# An antibody Fv against a mycobacterial acyl carrier protein

This site posed a problem of mixed chemistry: hydrophobic side chains on its helices lay among glutamates, so a binder had to cover a greasy surface without stranding the charges beside it. The target was an acyl carrier protein from Mycobacteriaceae.

Target sequence: MTSFPAVSQAVLSILRDDLNVDVTRVTPDARLVDDVGMDSVAFAVGMVAIEERLGVSLSEEELLTCETVGELQAAIAAKSTDE

Starting Fv: VH: QVQLVQSGAEVKKPGSSVKVSCKASGGTSDVYVIGWVRQAPGQGLEWVGSVLPVLDKTNYARKFQGRVTITADKSSNIAYMELTSLRFEDTAVYYCARRDFSFLKKRGGGDPGGFAVWGQGTTVTVSS VL: QSALTQPPSASGSPGQSVTISCTGTYNDVRFKYYFSWYQQHAGKVPKLMIFEDSKRASGVPDRFSGSKSGNTASLTVSGLQAEDEADYYCSSSRSFFSPVVFGGGTKLTVL

Every structure and binding verdict here came from computation, not measurement. Numbering ran sequentially along each chain, with binder residues marked heavy or light. Each candidate was built on the best design so far, the template, and compared with it.

## Heavy CDR3 and the light-chain loops

The first candidate changed heavy phenylalanine 103 to histidine, light phenylalanine 97 to valine and light serine 98 to arginine, which seemed to hurt predicted binding. Heavy Phe103 had rested against the target's Phe43, Leu63 and Leu64, while neither light residue had a steady contact. No reliable pose emerged. A polar ring may have suited that patch poorly, though the mutations were not separated.

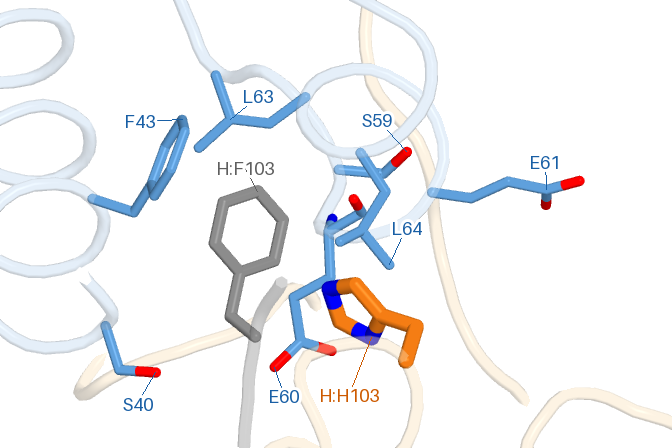
Heavy phenylalanine 103 to histidine, laid onto the earlier pose near target Phe43, Leu63 and Leu64, with the old side chain gray, the new orange and the target blue. Dashes in these pictures mark polar contacts in a single prediction; the text follows the consensus of the predictions, so the two can differ.

Heavy lysine 106 to arginine with light lysine 32 to serine was, as I read the prediction, a non-event. The pose shifted and heavy Arg106 reached target Leu64, but light position 32 lost its salt bridge to target Glu61. Gains and losses perhaps cancelled, and the template stayed.

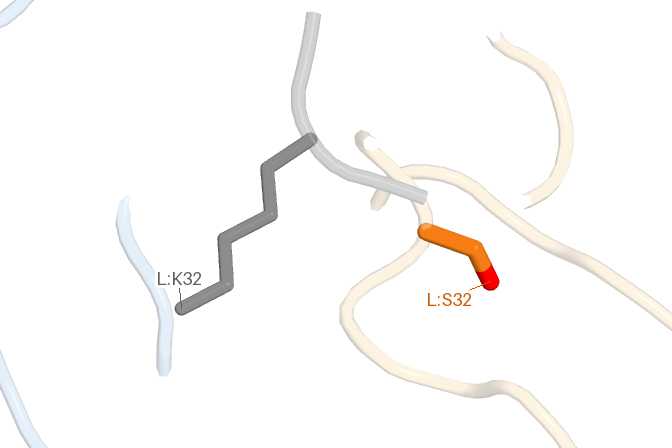
Light lysine 32 to serine, with the old binder laid onto the new pose and no target residue near enough to draw.

Heavy phenylalanine 101 to serine with light serine 95 to histidine greatly enhanced predicted affinity, and both entered the template. Light Ser95 had only grazed the target; histidine lay against its Met47 and hydrogen-bonded to its Glu51, a plausible fit for a ring that is both flat and polar. Heavy position 101 gave up target Ala44, which heavy Phe103 took over. Either mutation, or both, could have driven the gain.

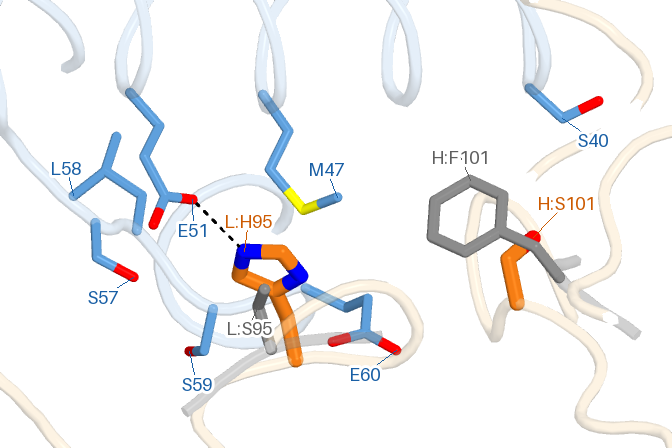
Light serine 95 to histidine and heavy phenylalanine 101 to serine, with target Met47, Glu51 and Glu60.

## Heavy CDR2 and other loop positions

Heavy leucine 52 to isoleucine with heavy serine 102 to proline was classed as affinity-reducing in the prediction. Heavy position 52 still only brushed target Val48, and the proline settled against target Glu60. However, heavy Val54 and Leu55 lost target Val41 and Val48, respectively, suggesting that CDR2 sat less snugly.

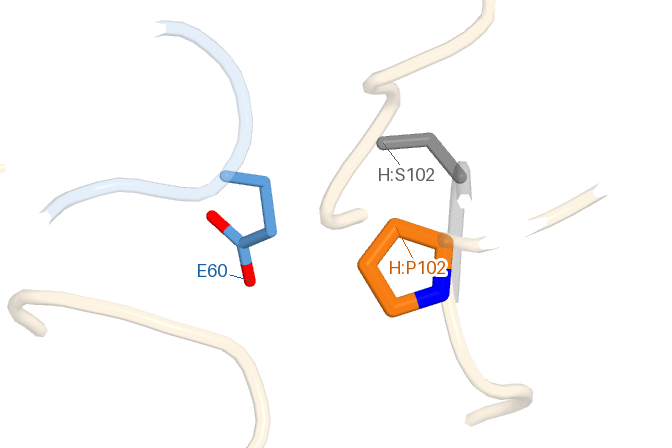
Heavy serine 102 to proline, beside target Glu60.

Were the template to take on heavy valine 54 to lysine and light valine 29 to alanine, the expected result would be a large loss of binding. Heavy Val54 had nestled against target Val41, which lysine scarcely reached. Light position 29 had no steady contact either way, so placing a charge at a hydrophobic contact seemed the likelier cause.

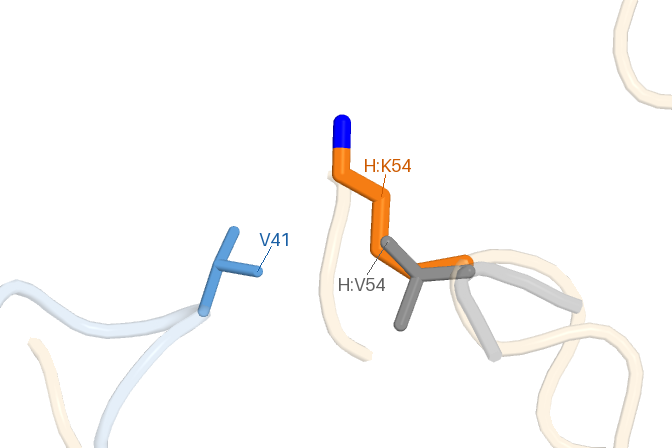
Heavy valine 54 to lysine, beside target Val41.

## The CDR3 loops and their surroundings

Light arginine 30 to glycine with light histidine 95 to serine seemed to hurt modelled binding badly. Light Arg30 had contacted target Lys79, including through a backbone hydrogen bond, and light His95 had joined target Met47 and Glu51. With both side chains cut back, the complex could not be placed with confidence.

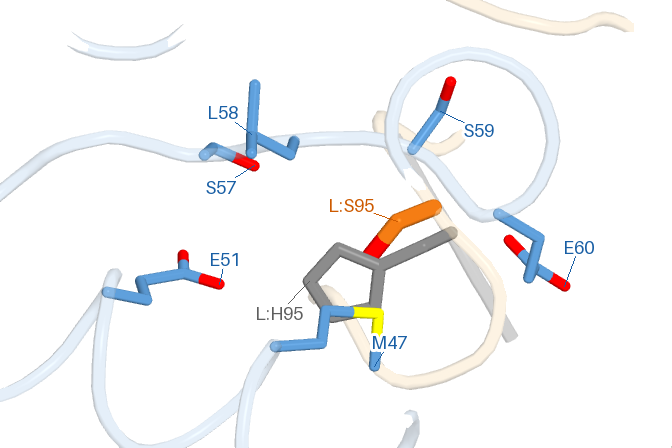
Light histidine 95 to serine, laid onto the earlier pose near target Met47 and Glu51.

I read heavy phenylalanine 103 to isoleucine, paired with light histidine 95 to serine, as a large predicted loss. Heavy Phe103 had by then spread across the target's Ser40, Phe43, Ala44, Met47, Glu60, Leu63 and Leu64. Isoleucine kept the hydrophobicity but lacked the broad ring, and no dependable pose formed. Losing the histidine might also have been enough.

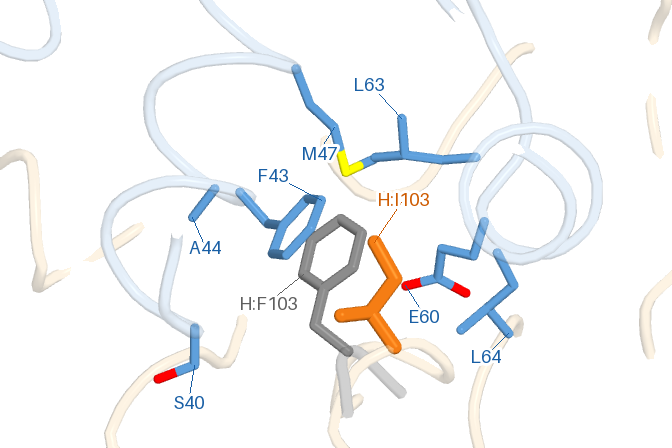
Heavy phenylalanine 103 to isoleucine, among target Phe43, Met47, Leu63 and Leu64.

Heavy leucine 55 to methionine with light phenylalanine 97 to leucine reduced predicted affinity. Methionine kept the contacts with target Val45 and Val48, while light position 97 remained marginal. Heavy Arg99 and Ser102 even gained polar bonds to target Glu60, so the contacts did not explain the decline.

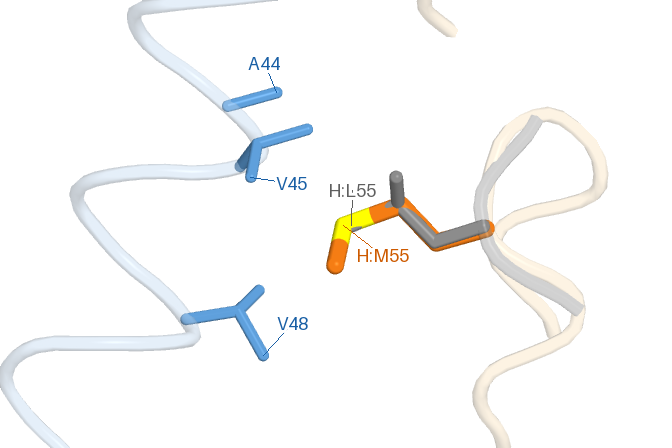
Heavy leucine 55 to methionine, near target Ala44, Val45 and Val48.

For heavy serine 101 to arginine with light phenylalanine 96 to tyrosine, the computed classification was strongly affinity-reducing. Heavy Ser101 had skimmed target Glu60, and light Phe96 had lain against both that glutamate and target Met47. Despite the prospect of a salt bridge, no trustworthy pose resulted. Burying a new charge or hydroxyl may have been costly.

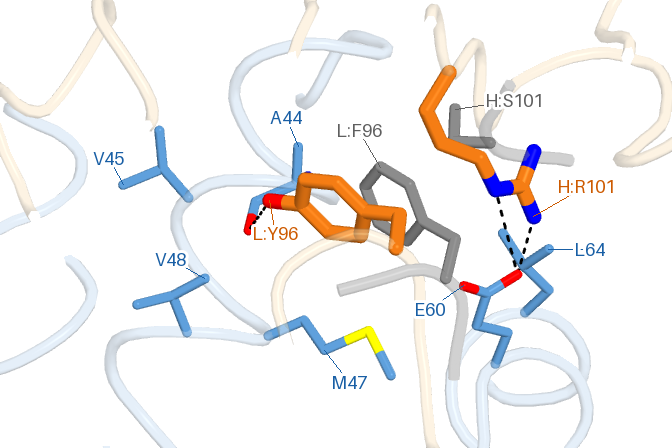
Light phenylalanine 96 to tyrosine and heavy serine 101 to arginine, near target Met47 and Glu60.

With heavy phenylalanine 103 to glycine and light phenylalanine 35 to tyrosine, binding would be expected to fall sharply. Light Phe35 had no steady target contact, whereas glycine removed the ring covering the target's Phe43, Leu63 and Leu64. That emptied space probably explained why the pose became uncertain.

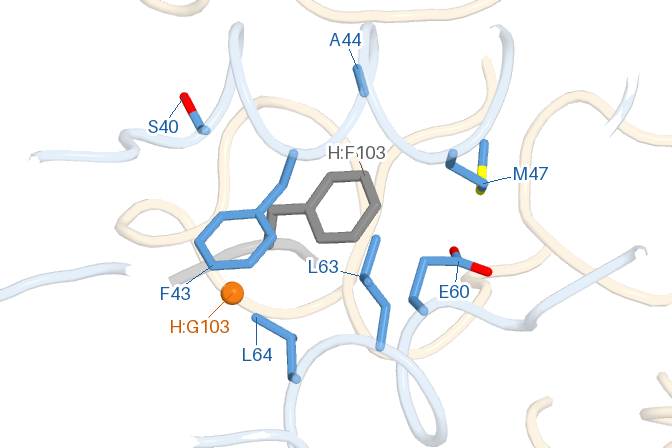
Heavy phenylalanine 103 to glycine, laid onto the earlier pose among target Phe43, Leu63 and Leu64.

Heavy lysine 106 to leucine, light valine 29 to isoleucine and light tyrosine 34 to leucine together seemed to help predicted binding, and all were carried forward. Where lysine had made no lasting contact, heavy Leu106 met target Asp39, Phe43 and Leu64. Light Ile29 stayed clear of the target, and light position 34 lost hydrogen bonds to target Ser59 and Glu61. Wider hydrophobic coverage, with a new backbone hydrogen bond between heavy Ser102 and target Glu60, may have outweighed that loss.

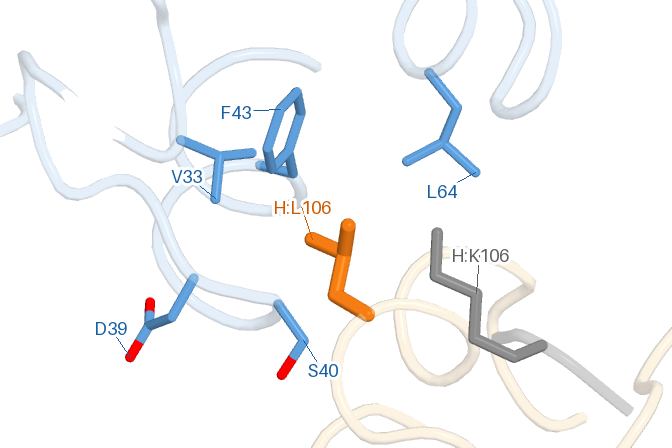
Heavy lysine 106 to leucine, with the old binder laid onto the new pose, near target Asp39, Phe43 and Leu64.

## Helix contacts and the polar rim

To my eye, heavy leucine 55 to lysine with light glutamate 52 to serine was a large loss for modelled binding. The serine removed a like charge near target Glu61, but heavy Lys55 kept only target Val45 and let go of Val48. Neighbouring heavy Val54 and Lys57 also lost hydrophobic contacts, suggesting again that this stretch disliked added charge.

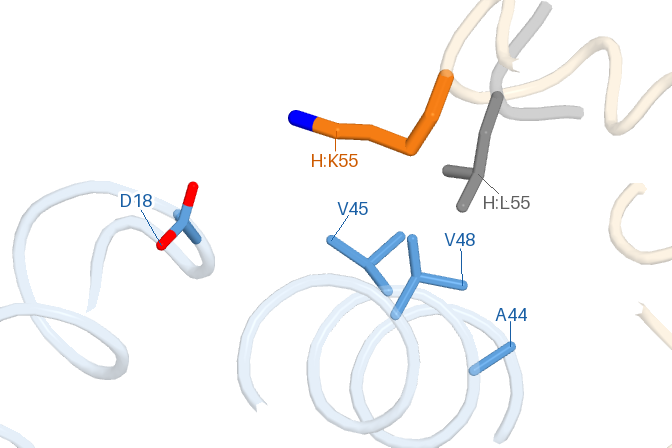
Heavy leucine 55 to lysine, near target Ala44, Val45 and Val48.

Heavy serine 102 to glycine, heavy phenylalanine 103 to isoleucine and light histidine 95 to serine sharply reduced predicted affinity. Heavy Ser102 had held target Glu60, while the two rings had shared target Met47. No credible pose remained, as had happened when the latter two mutations were tried without the glycine.

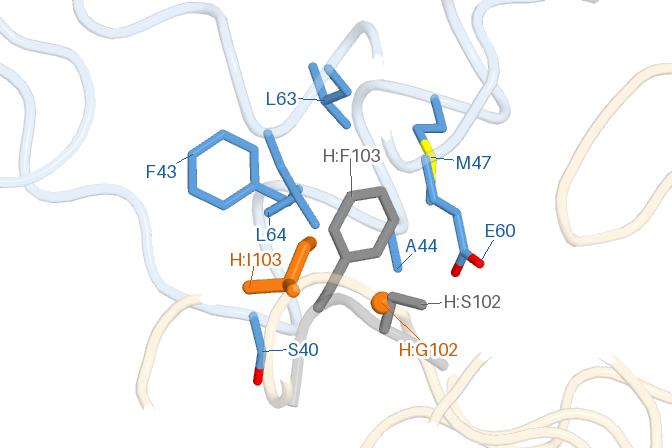
Heavy phenylalanine 103 to isoleucine and heavy serine 102 to glycine, with target Phe43, Glu60 and Leu64.

Light lysine 32 to threonine with light glutamate 52 to asparagine was classed as affinity-enhancing in the model, and both joined the template. Light Lys32 had simply leaned on target Glu62; threonine hydrogen-bonded to it and to target Lys79. Light Asn52 made no steady contact but removed the negative charge near target Glu61. Better hydrogen bonding and less repulsion could each have contributed.

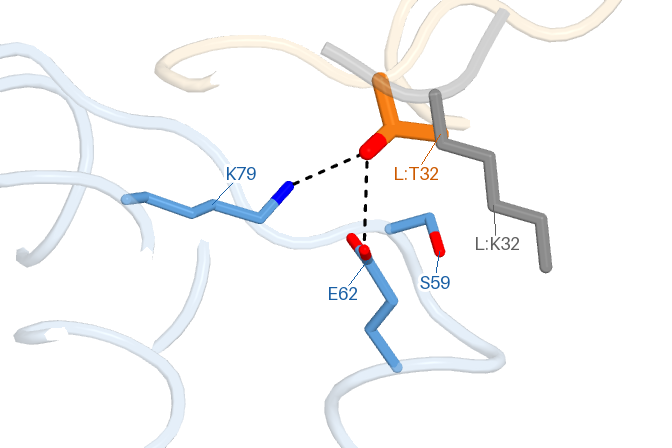
Light lysine 32 to threonine, with target Ser59, Glu62 and Lys79.

Given heavy leucine 55 to histidine, heavy lysine 57 to alanine and light arginine 30 to tyrosine, the template would be predicted to bind far more weakly. Heavy His55 traded target Ala44 for Val48, and the alanine forfeited the salt bridge to target Glu52. Light position 30 exchanged contacts with target Val56 and Ser57 for a backbone hydrogen bond to target Lys79. The salt bridge was a plausible culprit, though it was not tested alone.

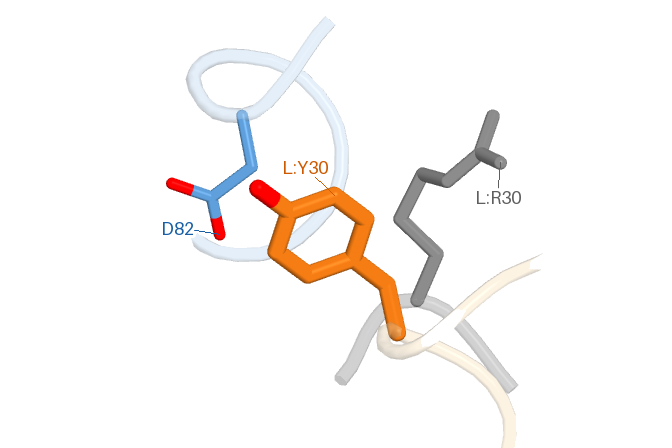
Light arginine 30 to tyrosine, with the old binder laid onto the new pose, near target Asp82.

## What the site favored

The best design was the template that gained light Thr32 and Asn52, retaining heavy Ser101 and Leu106 and light Ile29, Leu34 and His95. Its modelled interface was confident, and its predicted binding was far better than the start's.

Final Fv: VH: QVQLVQSGAEVKKPGSSVKVSCKASGGTSDVYVIGWVRQAPGQGLEWVGSVLPVLDKTNYARKFQGRVTITADKSSNIAYMELTSLRFEDTAVYYCARRDSSFLKLRGGGDPGGFAVWGQGTTVTVSS VL: QSALTQPPSASGSPGQSVTISCTGTYNDIRFTYLFSWYQQHAGKVPKLMIFNDSKRASGVPDRFSGSKSGNTASLTVSGLQAEDEADYYCSSSRHFFSPVVFGGGTKLTVL

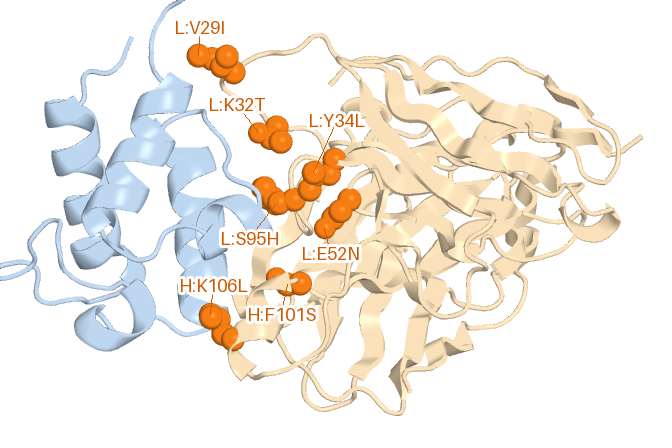
The whole final complex, target pale blue and binder pale orange, with side chains that differ from the start as orange spheres.

The predictions favored a hydrophobic centre: an aromatic ring at heavy 103 and leucine at heavy 106 over target Phe43 and Leu64, with light Phe96 against target Met47. Along the same target helix, they preferred aliphatic heavy Val54 and Leu55 against Val41, Ala44 and Val45.

Around that centre, they favored polar partners for the target's glutamates: light His95 and Arg94 for Glu51, heavy Lys57 for Glu52, small heavy Ser101 and Ser102 for Glu60, and light Thr32 for Glu62, with neutral light 52 near Glu61.

Because mutations always came in groups, each preference remained an inference. The predictions argued against replacing heavy Phe103 or light His95, and against adding positive charge at heavy 54, 55 or 101, however acidic the target looked overall.